Biochemist: Which surface of the target does this antibody Fv cover?

Structural biologist: Mostly β-strands and their connecting loops, where hydrophobic and charged side chains mix. The target is an Sm domain-containing protein from Sulfolobaceae. Every structure and binding outcome here is computed, not measured.

Biochemist: The target sequence is MSDAKIVLENLLDKSILIIVRWDIRIKGTLKGFDNHLNVLLTDAEEIIDETKSRKLGTIVIRGDSITYIYAVE

The starting Fv is VH: EVQLVESGGDLVKPGGSLKLSCAASRFSIEFYFMSWVRQTPDKRLEWVATINLDGSEKYYPDSVKGRFTISRDNAKNTLYLQMSSLRSEDTAMYYCARAFSGAMSYWGQGTSVTVSS VL: DVVMTQTPLSLPVSLGDQASISCRSSQSLLLFFGSNGLHWYLQKPGQSPKVLMYKAPYRASGVSDRFSGSGSGTDFTLKISRVEAEDLGVYFCSQNLEGKTTFGAGTKLELK

Here is the predicted structure of the unmutated complex.
Amino acid sequence: MSDAKIVLENLLDKSILIIVRWDIRIKGTLKGFDNHLNVLLTDAEEIIDETKSRKLGTIVIRGDSITYIYAVE
Amino acid sequence: EVQLVESGGDLVKPGGSLKLSCAASRFSIEFYFMSWVRQTPDKRLEWVATINLDGSEKYYPDSVKGRFTISRDNAKNTLYLQMSSLRSEDTAMYYCARAFSGAMSYWGQGTSVTVSS
Amino acid sequence: DVVMTQTPLSLPVSLGDQASISCRSSQSLLLFFGSNGLHWYLQKPGQSPKVLMYKAPYRASGVSDRFSGSGSGTDFTLKISRVEAEDLGVYFCSQNLEGKTTFGAGTKLELK
Repeated sequence: MSDAKIVLENLLDKSILIIVRWDIRIKGTLKGFDNHLNVLLTDAEEIIDETKSRKLGTIVIRGDSITYIYAVE
Repeated sequence: EVQLVESGGDLVKPGGSLKLSCAASRFSIEFYFMSWVRQTPDKRLEWVATINLDGSEKYYPDSVKGRFTISRDNAKNTLYLQMSSLRSEDTAMYYCARAFSGAMSYWGQGTSVTVSS
Repeated sequence: DVVMTQTPLSLPVSLGDQASISCRSSQSLLLFFGSNGLHWYLQKPGQSPKVLMYKAPYRASGVSDRFSGSGSGTDFTLKISRVEAEDLGVYFCSQNLEGKTTFGAGTKLELK
């Protein structure tokens, strides 16, 4: 299992922040991922600025578009 | 309030080099893409560099690629722009900016660079 | 390169007028999440630019609801419902498709 998959497995069911290229920020609950690091988020939101977001619902983000993944504290 | 303070602008001769600095305060740059944007004497804005969170990716327009290098020191909360092979068309006010979601969300006051014989 | 075209380049107004500024891009700015990668900035005389609008319609913190942004894809509009003296300056649009930012040439909002 790759190091990235080990990290993602530990983040299942947690709130995470994903930075998609080119600094697009998506927050949501991690519900799954596959061998290509495509990720399933529920209750997802696109973060517009520090105070505004746009609801996305349930989405899949392609692994090839992800640059960073963070746990939300 | 977020603050960005640029320094290092000067008068230089064509072919010269100059290093600009941007000191950030009241936020940590380590969580943000950071950029340099210049305003030329005709008042047009031209983006000149962007750097990701850890410096592993750097982006430039063709007009400066190979001559300018953006860098960051997250421990010092400082952004840099190394300029070399300067040309008269590089004359501008240089702004440091914090990027967020594709926008330049906060801008410094600028530092003036003049390239003249 | 994505070319951003602003019209008009100069917009003389009287205080209290409605103002409308157009920004067109050479490529669609619609992101697959449904938002647009188009932003607006205001540069007041003697000041640095400041972000005014994010992703077309989203006002930055502290921006009056007299400002509204609209449009999708390639055609975008910024409207000011009642121009005040503090609104005078140069308005720029920008895009950040593929990590490369380009700006429009600017629209100078000035008194008649």

Numbering is sequential along each chain. Binder residues carry HC or LC, for heavy or light chain, and unlabelled residues are the target's. What does LC Tyr54Ser do?

Structural biologist: This framework tyrosine rests against Ile48 and Asp49. The mutation is predicted to stabilize the complex, and the candidate becomes the parent, the design we build on. Serine only grazes Ile48, but LC Lys55 now leans on Ile48 and LC Tyr58 on Lys52. Removing the ring may let its neighbours settle closer.

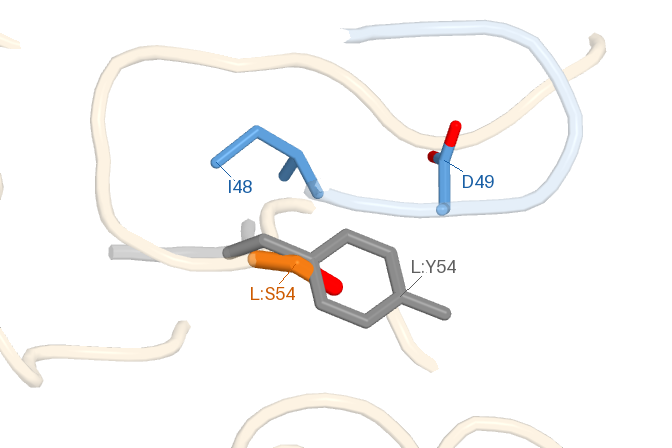
LC Tyr54Ser beside Ile48 and Asp49, with the old side chain gray, the new one orange and target residues blue. Throughout, dashed lines are the polar contacts of just the one model drawn; the text counts only contacts that most of the models share.

Biochemist: How about HC Phe100Leu, in CDR-H3?

Structural biologist: The phenylalanine lies across Arg25, Ile47, Ile48 and Asp49. The swap is predicted to be neutral, so the parent stays. Leucine keeps Arg25 and Asp49 and trades the isoleucines for Glu50, suggesting an aromatic ring is optional.

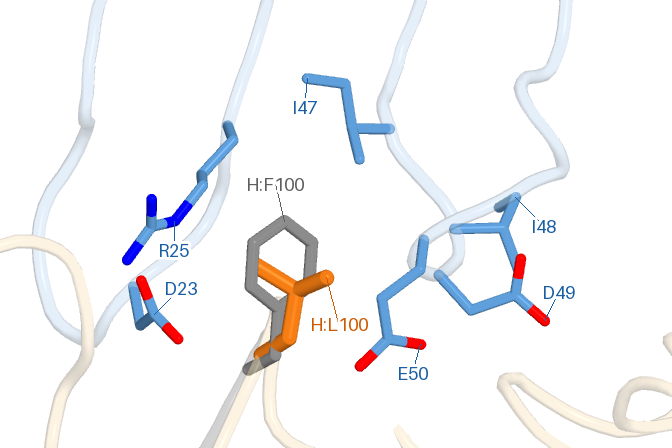
HC Phe100Leu with Arg25 and Ile47 through Glu50.

Biochemist: And HC Ser101Lys with LC Phe33Asp/Ser54Ala/Gly99Ser?

Structural biologist: HC Ser101 hydrogen-bonds to Asp23 and the Ile47 backbone, while LC Phe33 sits among Ile24, Ile26, Leu56 and Ile59. LC Ser54 and LC Gly99 skim Ile48 and Trp22, respectively. Computed binding goes down sharply, and the candidate is dropped. No reliable binding geometry emerges, though crowding at HC 101 and a charge in the hydrophobic patch are plausible culprits.

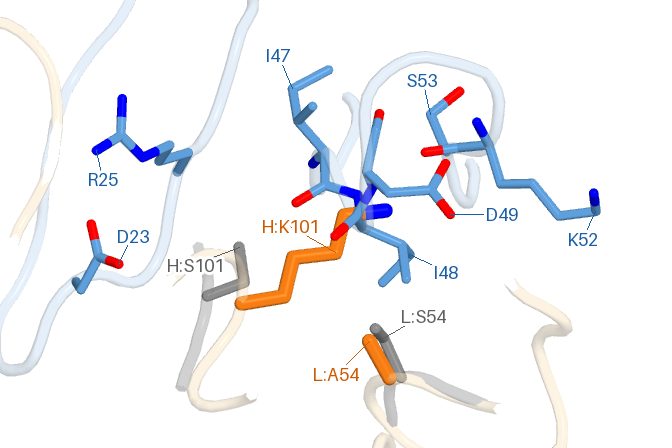
HC Ser101Lys and LC Ser54Ala, overlaid on the parent's pose, near Asp23, Ile47 and Ile48.

Biochemist: What about HC Glu57Met/Tyr59Trp/Arg98Asn?

Structural biologist: HC Glu57 forms a salt bridge with Arg21, HC Tyr59 touches Trp22, and HC Arg98 pairs with Glu50. This candidate is predicted to bind more weakly and is set aside. None of the replacements holds a steady contact, so the lost charge pairs may matter.

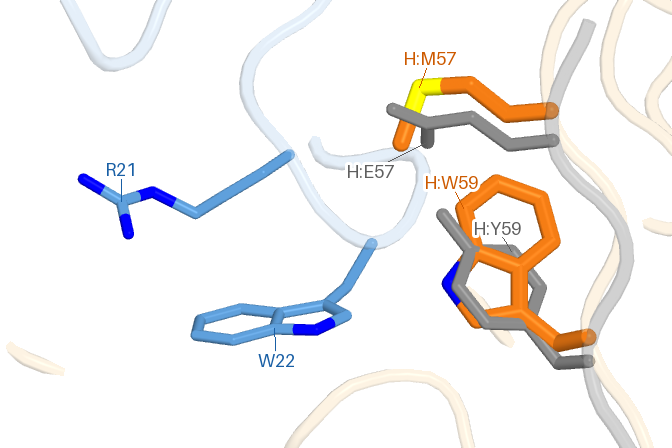
HC Glu57Met/Tyr59Trp near Arg21 and Trp22.

Biochemist: Take HC Phe33Tyr/Phe100Leu with LC Phe32Arg.

Structural biologist: HC Phe33 rests on Asp23, HC Phe100 spans Arg25 and Ile47 through Asp49, and LC Phe32 has no lasting partner. The combination is predicted to be beneficial and becomes the parent. The tyrosine stays on Asp23, the leucine shifts toward Glu50, and the arginine hydrogen-bonds to Ser65. Since leucine alone is predicted to be neutral, the gain probably involves one or both other mutations.

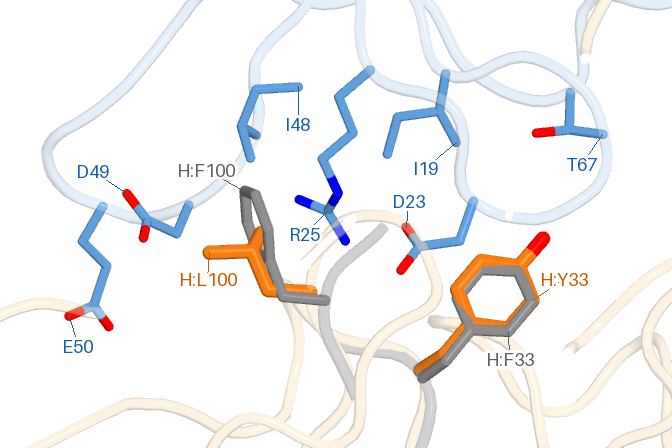
HC Phe33Tyr/Phe100Leu with Asp23, Arg25, Asp49 and Glu50.

Biochemist: What happens with LC Phe33Trp?

Structural biologist: The phenylalanine nestles against Ile24, Ile26, Leu56, Ile59 and now Ile61, its backbone bonded to Arg54. Tryptophan is predicted to be tolerated, without displacing the parent. It keeps those contacts and reaches Val20, so the patch seems to accept a larger ring without rewarding it.

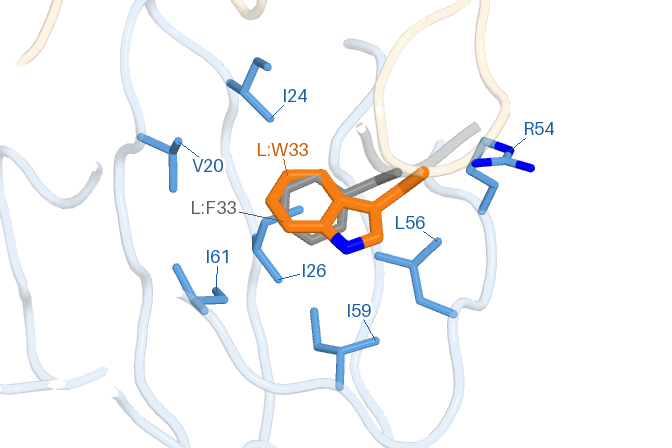
LC Phe33Trp among Val20, Ile24, Ile26, Leu56, Ile59 and Ile61.

Biochemist: And HC Phe31Tyr?

Structural biologist: This CDR-H1 residue hydrogen-bonds to Arg25 through its backbone. Computed binding is essentially unchanged, and we keep the parent. Tyrosine adds contact with Tyr70 and preserves the backbone bond, which presumably cares little about the hydroxyl.

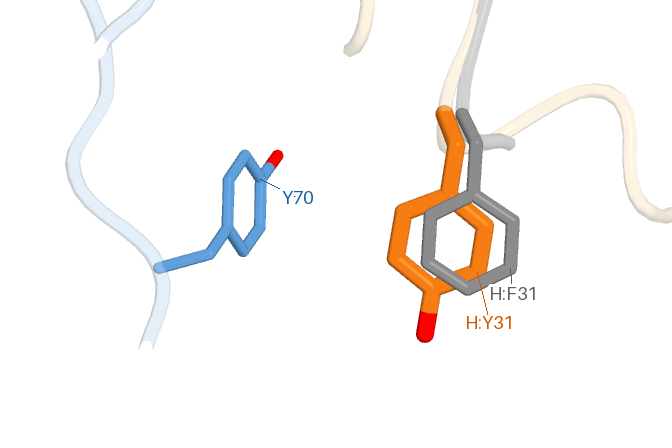
HC Phe31Tyr beside Tyr70.

Biochemist: What about the reversal, HC Leu100Phe?

Structural biologist: Leucine touches Arg25, Asp49 and Glu50. The reversal is predicted to be neutral, so leucine stays. The ring regains Ile47 and Ile48, while HC Leu53 loses Tyr70. Either side chain apparently fills the site adequately.

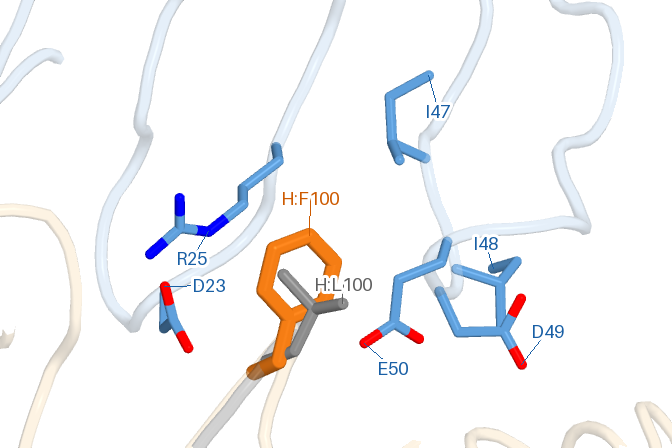
HC Leu100Phe with Arg25 and Ile47 through Glu50.

Biochemist: How does HC Leu53Met/Ser56Glu/Ser101Ala with LC Phe33Tyr fare?

Structural biologist: HC Leu53 meets Ile19, Tyr68 and Tyr70, and HC Ser56 brushes Tyr68. HC Ser101 bonds to Asp23 and Ile47 and touches Ile48, while LC Phe33 occupies its hydrophobic patch. The set is predicted to destabilize the complex and is discarded. Methionine keeps leucine's contacts, but glutamate finds no partner, alanine loses Ile47 and Ile48, and tyrosine loses Ile61. Removing the HC Ser101 hydroxyl or adding one among hydrophobic residues could each contribute.

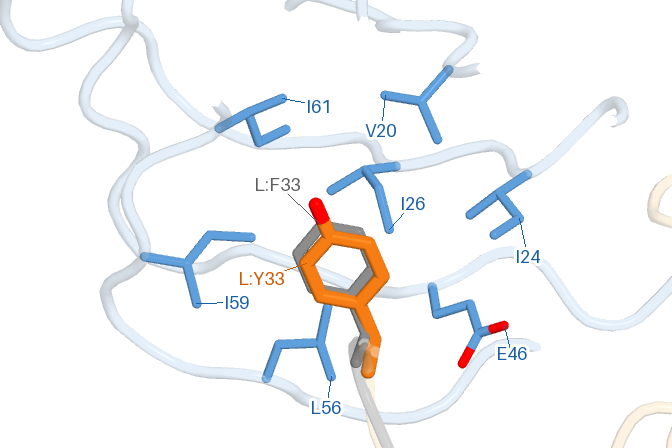
LC Phe33Tyr among Ile24, Ile26, Leu56, Ile59 and Ile61.

Biochemist: Consider HC Tyr33Lys/Leu53Tyr/Leu100Ile with LC Arg32Thr.

Structural biologist: HC Tyr33 covers Asp23, HC Leu53 meets Ile19, Tyr68 and Tyr70, HC Leu100 spans Arg25, Asp49 and Glu50, and LC Arg32 bonds to Ser65. The candidate is predicted to bind far more weakly, so the parent stands. Lysine gains a salt bridge to Asp23, and the new tyrosine bonds to Arg25 but leaves Tyr68 and Tyr70. Isoleucine loses Arg25, threonine loses Ser65, and HC Asp54 releases Tyr68. The new polar contacts apparently cannot cover such widespread losses.

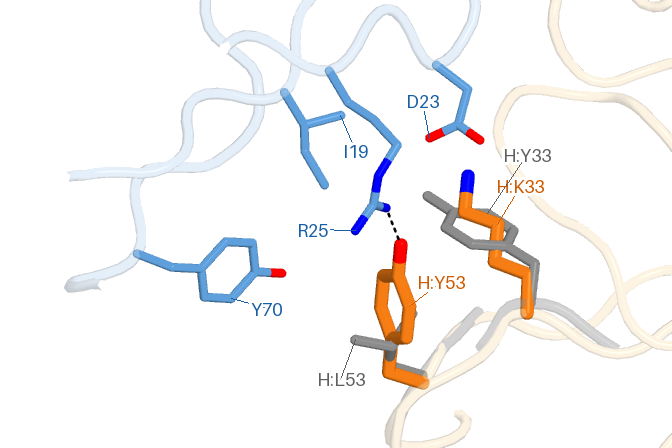
HC Tyr33Lys/Leu53Tyr, with the parent overlaid on the candidate's pose, near Ile19, Asp23, Arg25 and Tyr70.

Biochemist: And HC Ser101Arg with LC Glu98Tyr/Gly99Ile?

Structural biologist: The serine links Asp23 and Ile47, while in CDR-L3 the glutamate lies against Trp22 and the glycine grazes it. These mutations are predicted to be severely damaging and are not kept. The Fv's placement becomes uncertain. Every replacement is bulkier, so crowding is a reasonable guess.

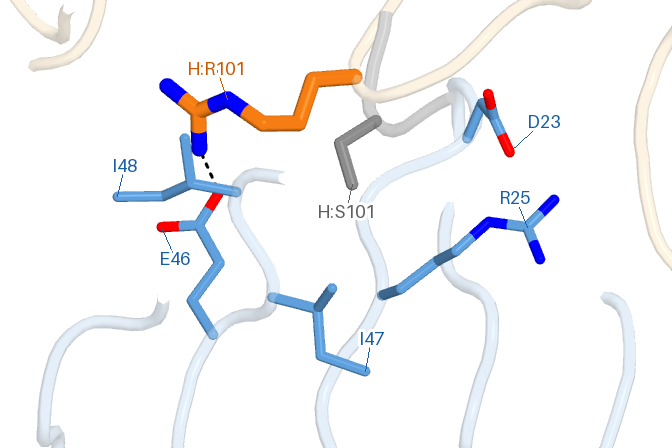
HC Ser101Arg near Asp23, Arg25, Glu46, Ile47 and Ile48.

Biochemist: What of HC Tyr33Ala/Arg98Phe/Ser101Leu with LC Arg32Asn?

Structural biologist: In order, the old residues engage Asp23, Glu50, the Asp23 and Ile47 site, and Ser65. Computed binding goes down steeply, leaving the parent in place. There is no trustworthy pose to inspect. Every candidate enlarging HC Ser101 has fared this way, though always alongside other mutations.

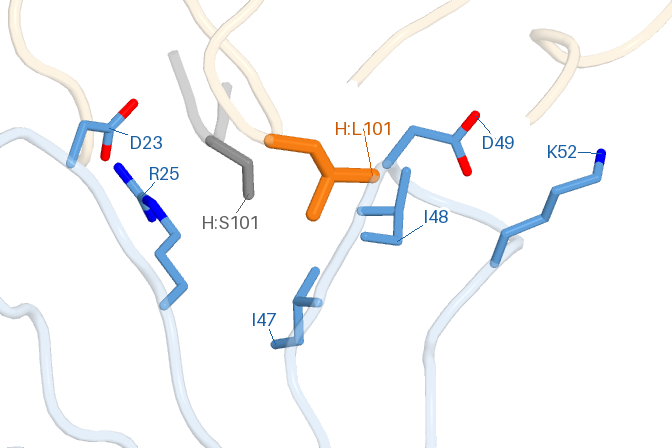
HC Ser101Leu, overlaid on the parent's pose, near Asp23, Arg25, Ile47 and Ile48.

Biochemist: How about HC Glu30Lys/Asn52Asp/Ala99Val with LC Thr101His?

Structural biologist: HC Asn52 hydrogen-bonds to Tyr68 and HC Ala99 skims Asp23, while HC Glu30 and LC Thr101 have no steady partners. This candidate is predicted to bind more tightly and becomes the parent. Lysine brushes Tyr70, aspartate only grazes Tyr68, valine skims Asp23 and Arg25, and histidine stays unengaged. HC Phe31 gains Tyr70, but these modest changes don't clearly explain the improvement.

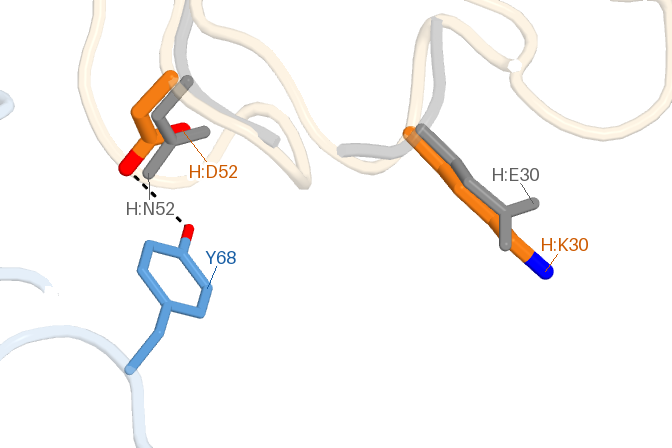
HC Glu30Lys/Asn52Asp near Tyr68.

Biochemist: And HC Tyr59Trp/Val99Tyr/Leu100Asn with LC Ser35Glu?

Structural biologist: HC Tyr59 touches and hydrogen-bonds to Trp22, HC Val99 skims Asp23 and Arg25, HC Leu100 covers Arg25, Asp49 and Glu50, and LC Ser35 bonds to Glu46. The set is predicted to be strongly deleterious and is dropped. Tryptophan meets Arg21 and Trp22, tyrosine meets Trp22 and Asp23, asparagine bonds to the Ile48 backbone, and glutamate pairs with Arg54. However, leucine's packing, the bond to Glu46 and the salt bridge from HC Arg98 to Glu50 all vanish, probably outweighing those additions.

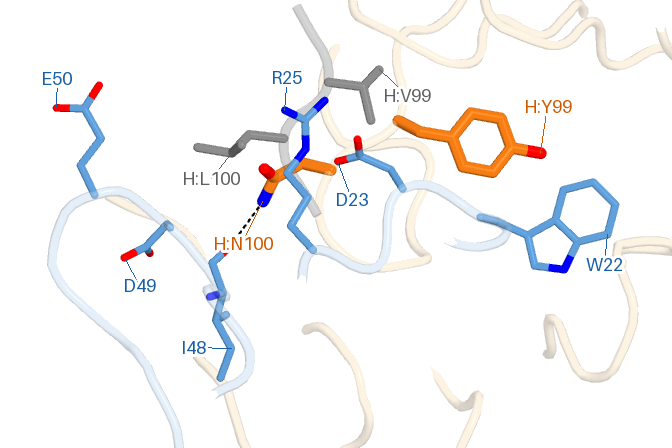
HC Val99Tyr/Leu100Asn with Trp22, Asp23, Arg25, Ile48 and Glu50.

Biochemist: What does LC Asn96Met do?

Structural biologist: The asparagine makes glancing contact with Trp22. The mutation is predicted to be neutral, and the parent stays. Methionine rests against Asp23, a charged partner that probably offers it little.

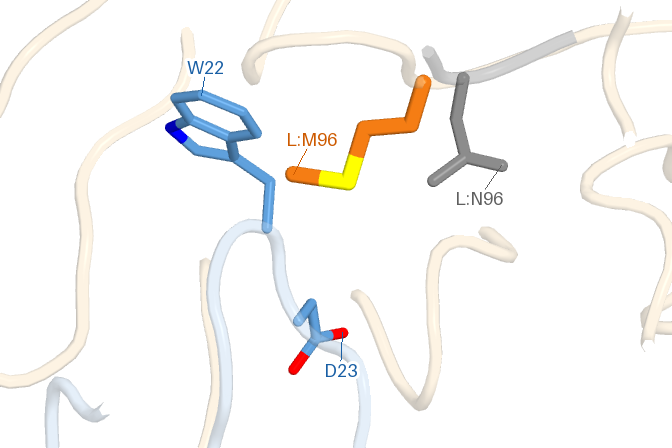
LC Asn96Met near Trp22 and Asp23.

Biochemist: Which design comes out best overall?

Structural biologist: The one carrying HC Glu30Lys/Phe33Tyr/Asn52Asp/Ala99Val/Phe100Leu and LC Phe32Arg/Tyr54Ser/Thr101His. It is predicted to bind far more tightly than the start, with a confidently modelled interface.

Its sequence is VH: EVQLVESGGDLVKPGGSLKLSCAASRFSIKFYYMSWVRQTPDKRLEWVATIDLDGSEKYYPDSVKGRFTISRDNAKNTLYLQMSSLRSEDTAMYYCARVLSGAMSYWGQGTSVTVSS VL: DVVMTQTPLSLPVSLGDQASISCRSSQSLLLRFGSNGLHWYLQKPGQSPKVLMSKAPYRASGVSDRFSGSGSGTDFTLKISRVEAEDLGVYFCSQNLEGKHTFGAGTKLELK

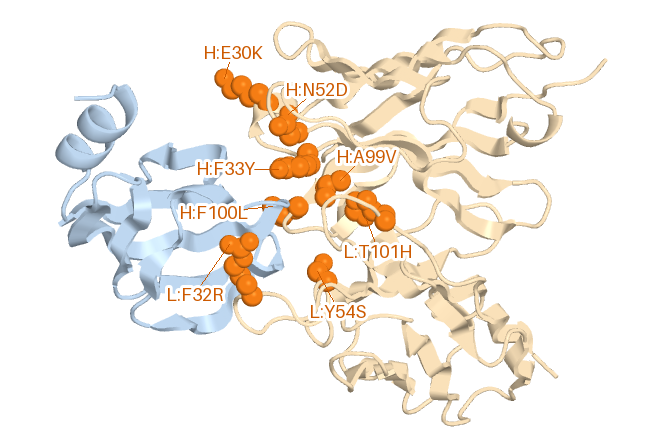
The final complex, with the target pale blue, the binder pale orange and side chains that differ from the start as orange spheres.

Biochemist: So what does this target want from a binder?

Structural biologist: The predictions favor phenylalanine or tryptophan at LC 33 for the patch around Ile24 and Leu56, leucine or phenylalanine at HC 100, and serine at HC 101 to link Asp23 and Ile47. Serine is preferred over tyrosine at LC 54, the only gain traced to a single mutation.

Around these, the best design places HC Leu53 and HC Asp54 against Tyr68, HC Tyr33 on Asp23 and HC Tyr59 on Trp22. HC Arg98 pairs with Glu50, LC Lys55 and LC Ser35 with Glu46, and LC Arg32 with Ser65.

The cautions come from combined mutations, so they are less certain. The predictions disfavor bulk at HC 101, charge at LC 33, losing the salt bridge to Glu50, and trading established packing for new polar contacts.